Researcher: The target is a hemerythrin domain-containing protein from Xanthomonadales, possibly a single domain of it: MFRFNSRPTEARAAHGDAPAQSATPPTHDPTLIPRLVADHAHLKDLLERLEDLAIHRQYAMIRDTLLQFRDALLRHIEEEEAHLYTPVLHALHDDEPARTRLARAHARMAGIARLAVLFVKHYDGPEVTAATREAFLRDLDVVASLLGDRIELEEMSLYALYARTAAPDAERLCAVG

The starting minibinder is: MTEREKKVEKFIEKYKEARERAEKAIKKNPDLLGEHAKEFHSELEELFDEFGLDSEEFREIAKKIKKLLKEDEEESQ

The two are predicted to dock like this:
């Protein structure tokens, strides 16, 4: 029986009414986007492996592969939220329409990512069997399509925005703020 | 509408509401994006636990979410 151990790490009461300083990373991280793109390729490879395992009836290997996919996805989500979305929203502090579009894109993408994680939770406990193989493959196909749509949106627009907003102006944002 | 269809539609309604709340909160307080994202993730997890969806229901929900994503792309143009 599996429960993804979802502990709210911190429902901090934000007593911090301290004026927000525009905190961006001290330097642009030129390795971030290549790492996120590599994460996407890795996630796709894991989904393809899950399909191959089910097709070839290698059911005993599916659980470990699902857990690898979940862990990779959770780490990827955390990295995007902390190191991509947050600094881009800070860089856009003077552009309310762009901030609105980015907040919207985040909420939509985060929802898709969470549903992919929940797919893993549904299948990481009871072992896939010959009786459930077809259902697993159908569910996997839908998850792969959902995640693929998310990945495409990120690579087509969001990552380019990071390159534009985080690199050239980080020092200026600190000086102005 | 069948009981299954009602369950899926109710889940989607709550999913859309949670997504809209996260969007508004992040726009309003972007310095708290991490906290709002964690709240959104927790809301979805609670929603799944509450509804107890089977595999067929999950697939129906995933299809509806895919439609929402496509509609969102059309709005952002």
């Amino acid at each position: 029986m599996f429960r993804f151990n979802s502990r709210p790490t911190e429902a901090r009461a934000a007593h911090g009414d301290a004026p927000a300083q525009s905190a961006t990373p001290p330097t642009h991280d030129p390795t971030l986007i290549p790492r996120l793109v590599a994460d996407h390729a890795h996630l796709k490879d894991l989904l393809e492996r899950l399909e191959d395992l089910a097709i070839h009836r290698q059911y005993a290997m599916i659980r470990d592969t699902l857990l690898q996919f979940r862990d990779a996805l959770l780490r990827h989500i955390e990295e995007e939220e902390a190191h991509l979305y947050t600094p881009v929203l800070h860089a856009l502090h003077d552009d309310e329409p762009a901030r609105t579009r980015l907040a919207r894109a985040h909420a939509r993408m985060a929802g898709i990512a969470r549903l992919a994680v929940l797919f893993v939770k549904h299948y990481d406990g009871p072992e896939v069997t010959a009786a459930t193989r077809e259902a697993f493959l159908r569910d996997l196909d839908v998850v792969a399509s959902l995640l693929g749509d998310r990945i495409e949106l990120e690579e087509m627009s969001l990552y380019a925005l990071y390159a534009r907003t985080a690199a050239p102006d980080a020092e200026r944002l600190c000086a102005v703020g | 509408m069948t009981e299954r269809e009602k369950k899926v539609e109710k889940f989607i309604e709550k999913y859309k509401e949670a997504r809209e709340r996260a969007e508004k909160a992040i726009k309003k307080n972007p310095d708290l994006l991490g906290e709002h994202a964690k709240e959104f993730h927790s809301e979805l997890e609670e929603l799944f636990d509450e509804f107890g969806l089977d595999s067929e229901e999950f697939r129906e929900i995933a299809k509806k979410i895919k439609k929402l994503l496509k509609e969102d792309e059309e709005e952002s143009q």

Modeller: All structures and outcomes here are computed, and none is measured.

Researcher: What happens with arginine in place of Asp54 in the binder?

Modeller: The predicted effect is positive, making this the best design so far. Either side chain only grazes target His122 from a loop, so direct contacts explain little. Elsewhere, binder Leu53 and Glu23 gain packing against target Leu118 and Ala107 respectively, while binder Glu45 loses its salt bridge to target Lys121.

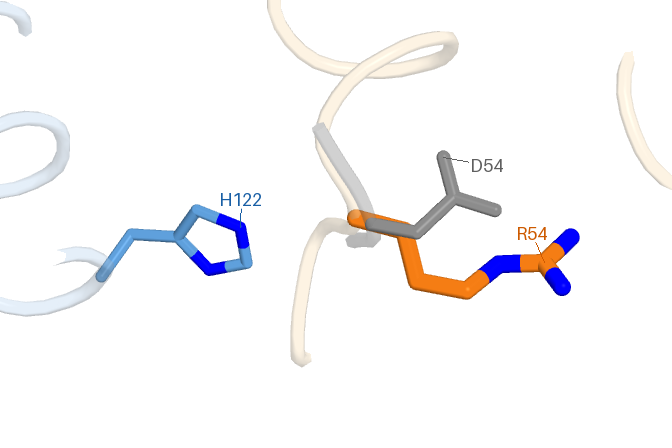
Arginine in place of Asp54 near target His122, with the old side chain gray, the new one orange and target residues blue. In every panel, a dashed line is a polar contact in that particular model; some don't hold up in repeat predictions, and the text doesn't count them.

Researcher: Building on that, what about isoleucine in place of Phe58?

Modeller: That has a negative predicted effect, so phenylalanine stays. Its ring, on the binder's third helix, lies against target Leu115, Leu118, Phe119, Asp139 and Val143. Isoleucine reaches only Leu118 and His122. It is hydrophobic too, but probably too small and differently shaped to cover this largely nonpolar patch.

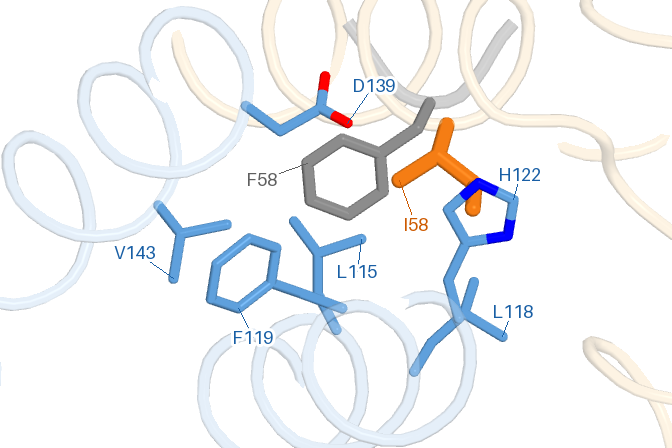
Isoleucine in place of Phe58, with target Leu115, Leu118, Phe119, His122, Asp139 and Val143.

Researcher: And lysine in place of Leu32, with glutamine in place of Arg59?

Modeller: Together they have a positive predicted effect, and both are carried forward. Binder position 32 has no lasting target contact either way. Arg59 forms a salt bridge with target Asp139 but sits near the like-charged Arg138. Neutral glutamine hydrogen bonds to Asp139 and the backbone of Arg138. That may relieve repulsion, though neither mutation can be credited separately.

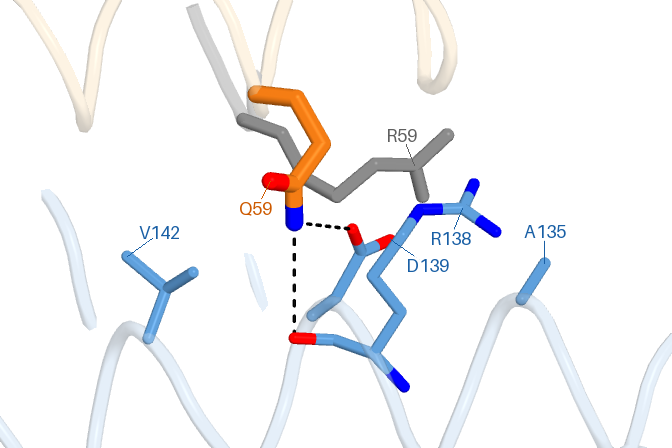
Glutamine in place of Arg59, with target Ala135, Arg138, Asp139 and Val142.

Researcher: How about tyrosine in place of Phe48, aspartate in place of Ser55 and valine in place of Ile65?

Modeller: The predicted effect is strongly negative, with no reliable binding pose, and the variant is dropped. Binder Phe48 normally rests on target Arg114, Leu115 and Leu118, and binder Ile65 on Leu115. Adding a hydroxyl and shortening a side chain could disturb that packing, while the new aspartate could repel target Asp139. Any of these might be responsible.

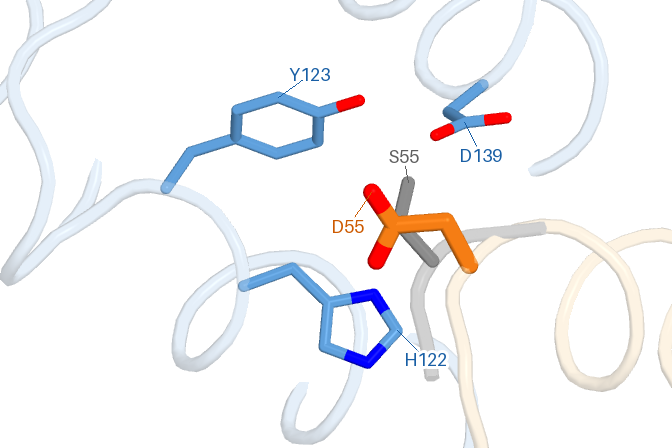
Aspartate in place of Ser55, laid onto the earlier design's pose, with target His122, Tyr123 and Asp139.

Researcher: What of aspartate in place of Arg54, plus leucine in place of Ala62?

Modeller: Strongly negative in the predictions, so the best design so far stands. Beforehand, binder Arg54 brushes target His122 and binder Ala62 sits against target Val142. The variant has no dependable pose, leaving no new contacts to explain the drop.

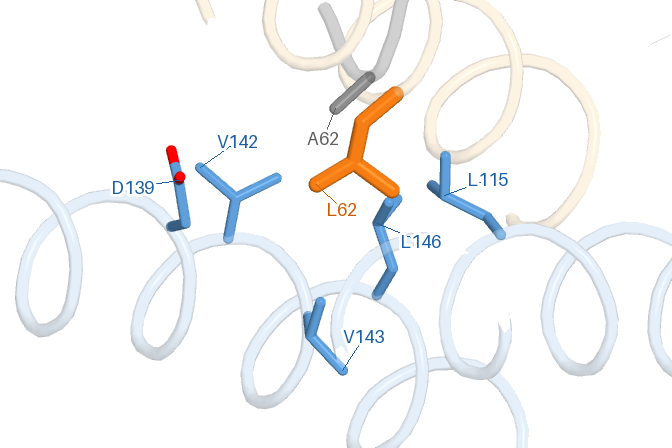
Leucine in place of Ala62, laid onto the earlier design's pose, with target Leu115, Asp139, Val142, Val143 and Leu146.

Researcher: Suppose we combine glutamine in place of Ala22, aspartate in place of Arg54 and leucine in place of Ala62?

Modeller: The predicted effect is positive, and this becomes the best design so far. The binder shifts: its Leu62 meets target Asp139, its Asp54 still skims His122, and its Pro30 and Asp31 engage target Arg99 through packing and a salt bridge. Some first-helix contacts are lost. Only Gln22 separates this from the previous variant, so it matters in this combination, although its faint new touch on target Ala107 hardly explains why.

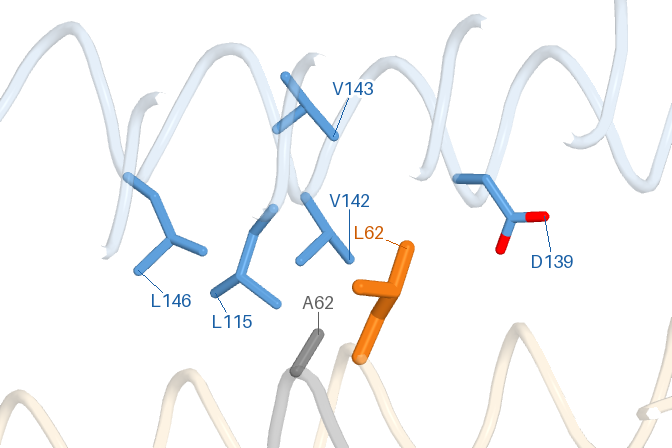
Leucine in place of Ala62, with target Leu115, Asp139, Val142, Val143 and Leu146.

Researcher: From there, what about alanine in place of Gln22, glutamine in place of Glu23 and glutamate in place of Asp54?

Modeller: A large negative effect is predicted, and none is kept. Binder position 22 loses touch with target Ala107. Gln23 lies against target Ala103 and Arg104 without glutamate's salt bridge to Arg104, and position 54 remains marginal. Binder Lys27 gains a salt bridge to target Glu96, but binder Asp31 loses its own to Arg99. Removing Gln22 may contribute, given the previous comparison.

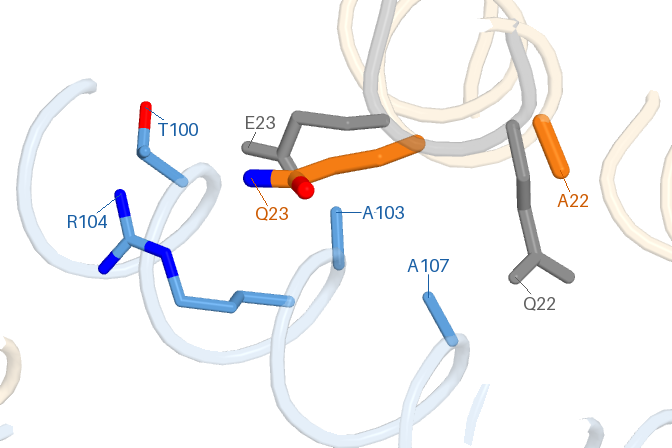
Glutamine in place of Glu23 and alanine in place of Gln22, with the old binder laid onto the new pose beside target Thr100, Ala103, Arg104 and Ala107.

Researcher: What does glutamine in place of Leu44 do?

Modeller: Its predicted effect is strongly negative, so leucine remains. From the binder's second helix, Leu44 contacts target Arg114 and Leu115, whereas glutamine keeps only Arg114. The pose shifts and the binder's loop lets go of target Arg99. A polar amide seems poorly suited to covering the hydrophobic Leu115.

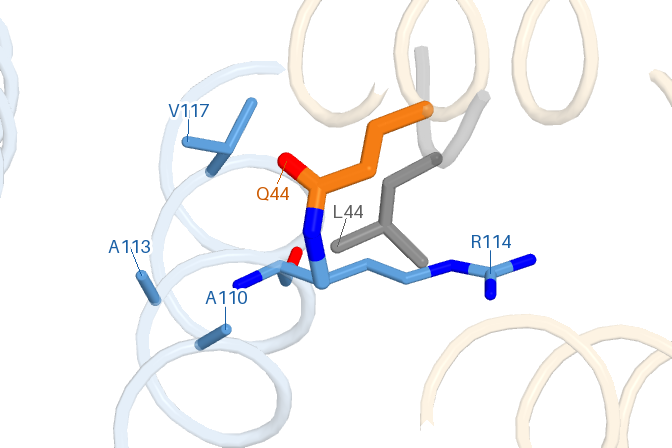
Glutamine in place of Leu44, with the old binder laid onto the new pose beside target Ala110, Ala113, Arg114 and Val117.

Researcher: And alanine in place of Leu62?

Modeller: The prediction is strongly negative, and Leu62 is retained. Alanine trades contact with target Asp139 for Leu115 and Val142 as the binder shifts. Despite some first-helix gains, binder Asp31 loses target Arg99 and binder Leu33 loses Ala103. In this background, leucine's bulk may hold the binder at an angle that suits those distant contacts.

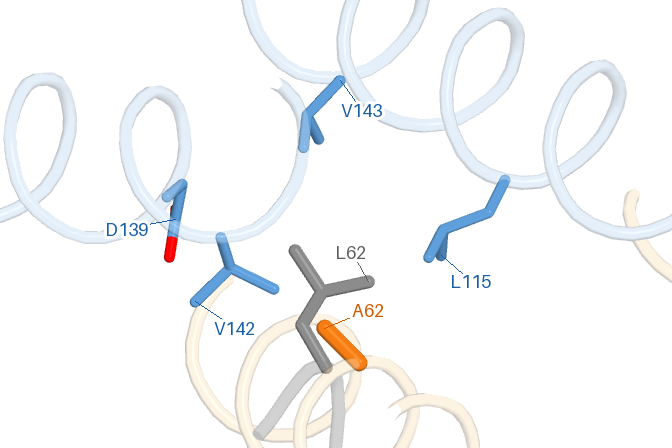
Alanine in place of Leu62, with target Leu115, Asp139, Val142 and Val143.

Researcher: What about glutamate in place of Lys10, glutamate in place of Lys27 and arginine in place of Gln59?

Modeller: The predicted effect is about neutral, so the best design so far is unchanged. Binder position 10 stays clear of the target. Glu27 turns a like-charge encounter with target Arg104 into a salt bridge, while Arg59 brings positive charge back beside target Arg138 and loses contact with Asp139. The gain and loss may cancel.

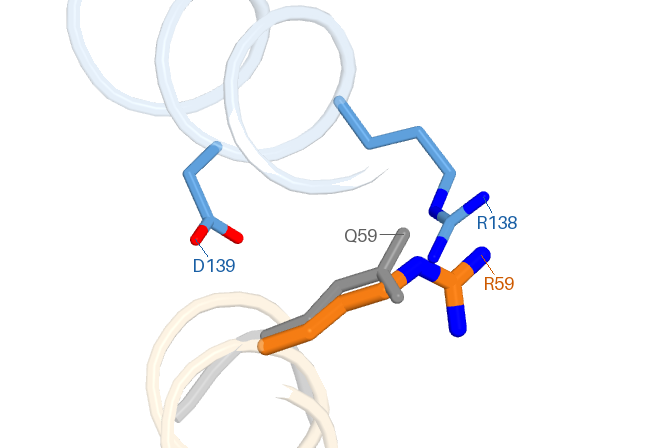
Arginine in place of Gln59, with target Arg138 and Asp139.

Researcher: How do leucine in place of Glu23, glutamate in place of Leu33 and tyrosine in place of Asp54 fare?

Modeller: Their joint predicted effect is strongly negative, no convincing pose emerges, and they are discarded. Binder Leu33 normally nestles among target Tyr85, Leu89, Ala103 and His106, where burying a charge would probably be costly. The variant also removes Glu23's salt bridge to target Arg104 and changes the loop near target His122, so the cause is uncertain.

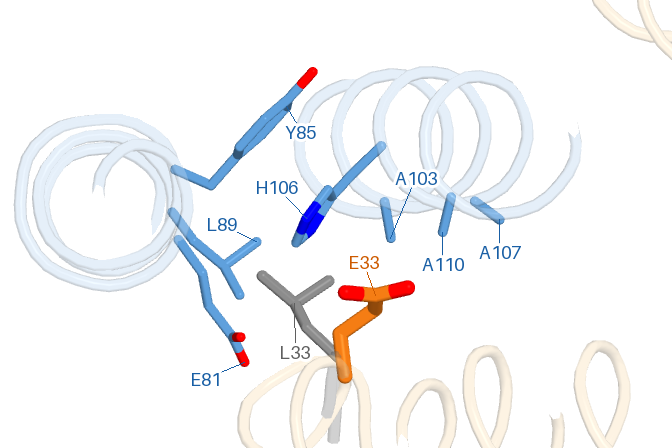
Glutamate in place of Leu33, with target Glu81, Tyr85, Leu89, Ala103, His106, Ala107 and Ala110.

Researcher: And glycine in place of Phe58?

Modeller: The effect is predicted to be strongly negative, so Phe58 stays. Its packing against target Phe119, His122 and Asp139 disappears, and the binder adopts a different pose, with Gly58 just brushing target Ala103. Glycine can also weaken a helix. Together with the isoleucine result, this suggests that the ring serves as an anchor.

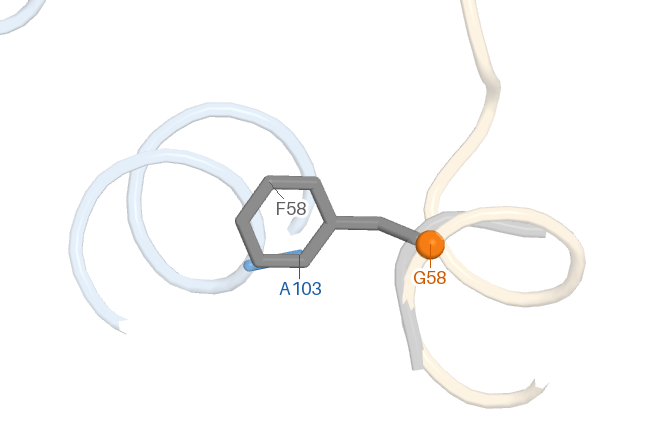
Glycine in place of Phe58, with the old binder laid onto the new pose beside target Ala103.

Researcher: What about phenylalanine in place of Leu62, with valine in place of Ile65?

Modeller: The predicted effect is negative, and the pair is set aside. Binder Phe62 exchanges target Asp139 for Leu115, Val142, Val143 and Leu146, while the shorter Val65 scarcely reaches Leu115. Broader hydrophobic contact does not guarantee improvement. The ring may fit awkwardly, or the weakened packing at position 65 may outweigh it.

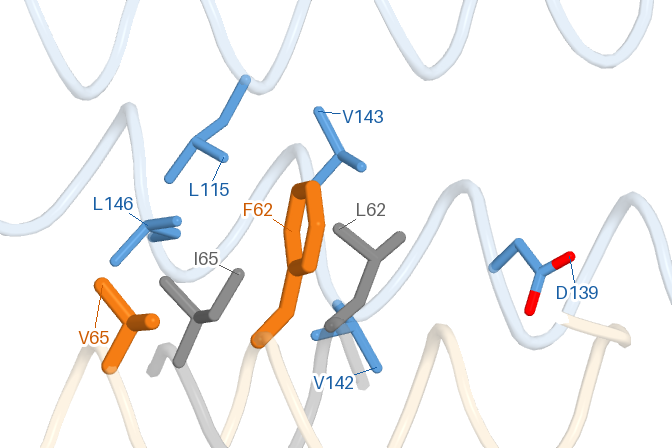
Phenylalanine in place of Leu62 and valine in place of Ile65, with target Leu115, Asp139, Val142, Val143 and Leu146.

Researcher: Consider tyrosine in place of Leu33, tyrosine in place of His41 and lysine in place of Leu53.

Modeller: These give a large negative predicted effect and are not adopted. Both tyrosines hydrogen bond to target His106, but Tyr33 loses target Ala103, and Tyr41 gives up histidine's hydrogen bonds to target Arg114 and the Ala110 backbone. Binder Lys53 lies against target Lys121. The larger rings may drive the accompanying shift, which breaks the salt bridge to target Arg99.

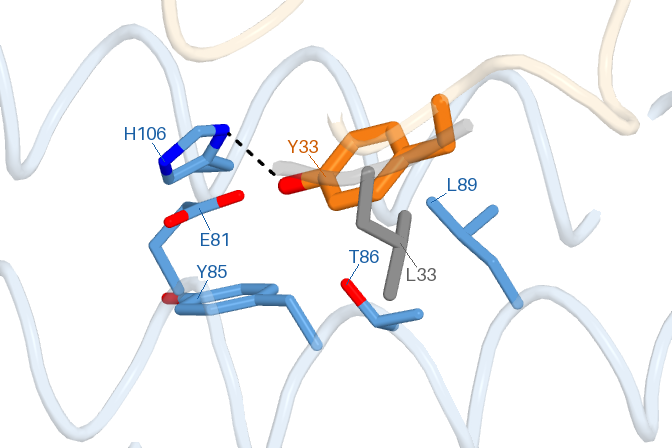
Tyrosine in place of Leu33, with the old binder laid onto the new pose beside target Glu81, Tyr85, Thr86, Leu89 and His106.

Researcher: And leucine in place of Asp54, valine in place of Phe58 and glutamate in place of Leu62?

Modeller: Strongly negative is the prediction, so the best design so far holds. The binder docks differently: Leu54 meets target Glu96, Val58 meets Ala103 and Arg104, and Glu62 meets His106 and Ala107, near the like-charged Glu81. All have left the region around target His122 and Asp139, plausibly because the ring is gone and glutamate would face Asp139.

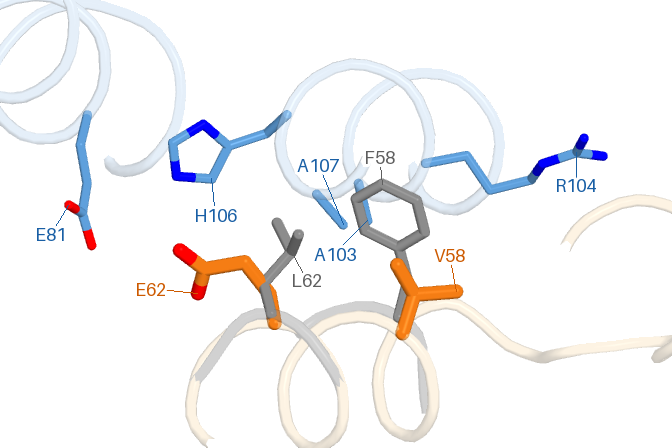
Valine in place of Phe58 and glutamate in place of Leu62, with the old binder laid onto the new pose beside target Glu81, Ala103, Arg104, His106 and Ala107.

Researcher: What about glutamine in place of Glu23 by itself?

Modeller: The predicted effect is essentially neutral, and Glu23 stays. Glutamine replaces the salt bridge to target Arg104 with a hydrogen bond and packing, so the charge appears dispensable. The earlier drop involving Gln23 therefore probably depends on the accompanying mutations at binder positions 22 and 54.

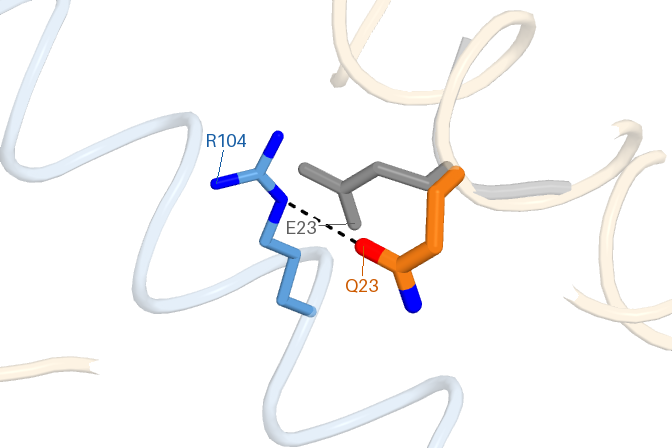
Glutamine in place of Glu23, with target Arg104.

Researcher: Which design is best overall?

Modeller: The one carrying Gln22, Lys32, Gln59 and Leu62, with Asp54 restored. It has a confidently modelled interface and is predicted to be far better than the start: MTEREKKVEKFIEKYKEARERQEKAIKKNPDKLGEHAKEFHSELEELFDEFGLDSEEFQEILKKIKKLLKEDEEESQ

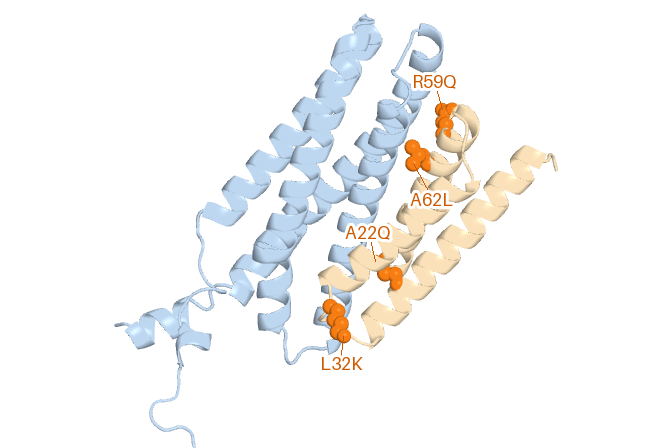
The whole final complex, with the target pale blue, the binder pale orange and side chains that differ from the start as orange spheres.

Researcher: What does this target want from a binder?

Modeller: The predictions favor hydrophobic cover for target Leu115, Leu118 and Phe119. Single mutations support an aromatic ring at binder position 58 and leucines at 44 and 62, the latter in company with Gln22. Binder Phe48 and Ile65 on that patch, and Leu33 near target Tyr85 and Leu89, also look worth keeping, though they change only in combinations.

Around this core, the models favor polar partners for the target's arginines: binder Asp31 for Arg99, His41 for Arg114, glutamate or glutamine at 23 for Arg104, and tentatively neutral Gln59 beside Arg138. They disfavor shrinking the anchors or putting polar and charged groups in their place, and extra bulk brings no predicted gain in the combinations with new rings at binder positions 33, 41 or 62.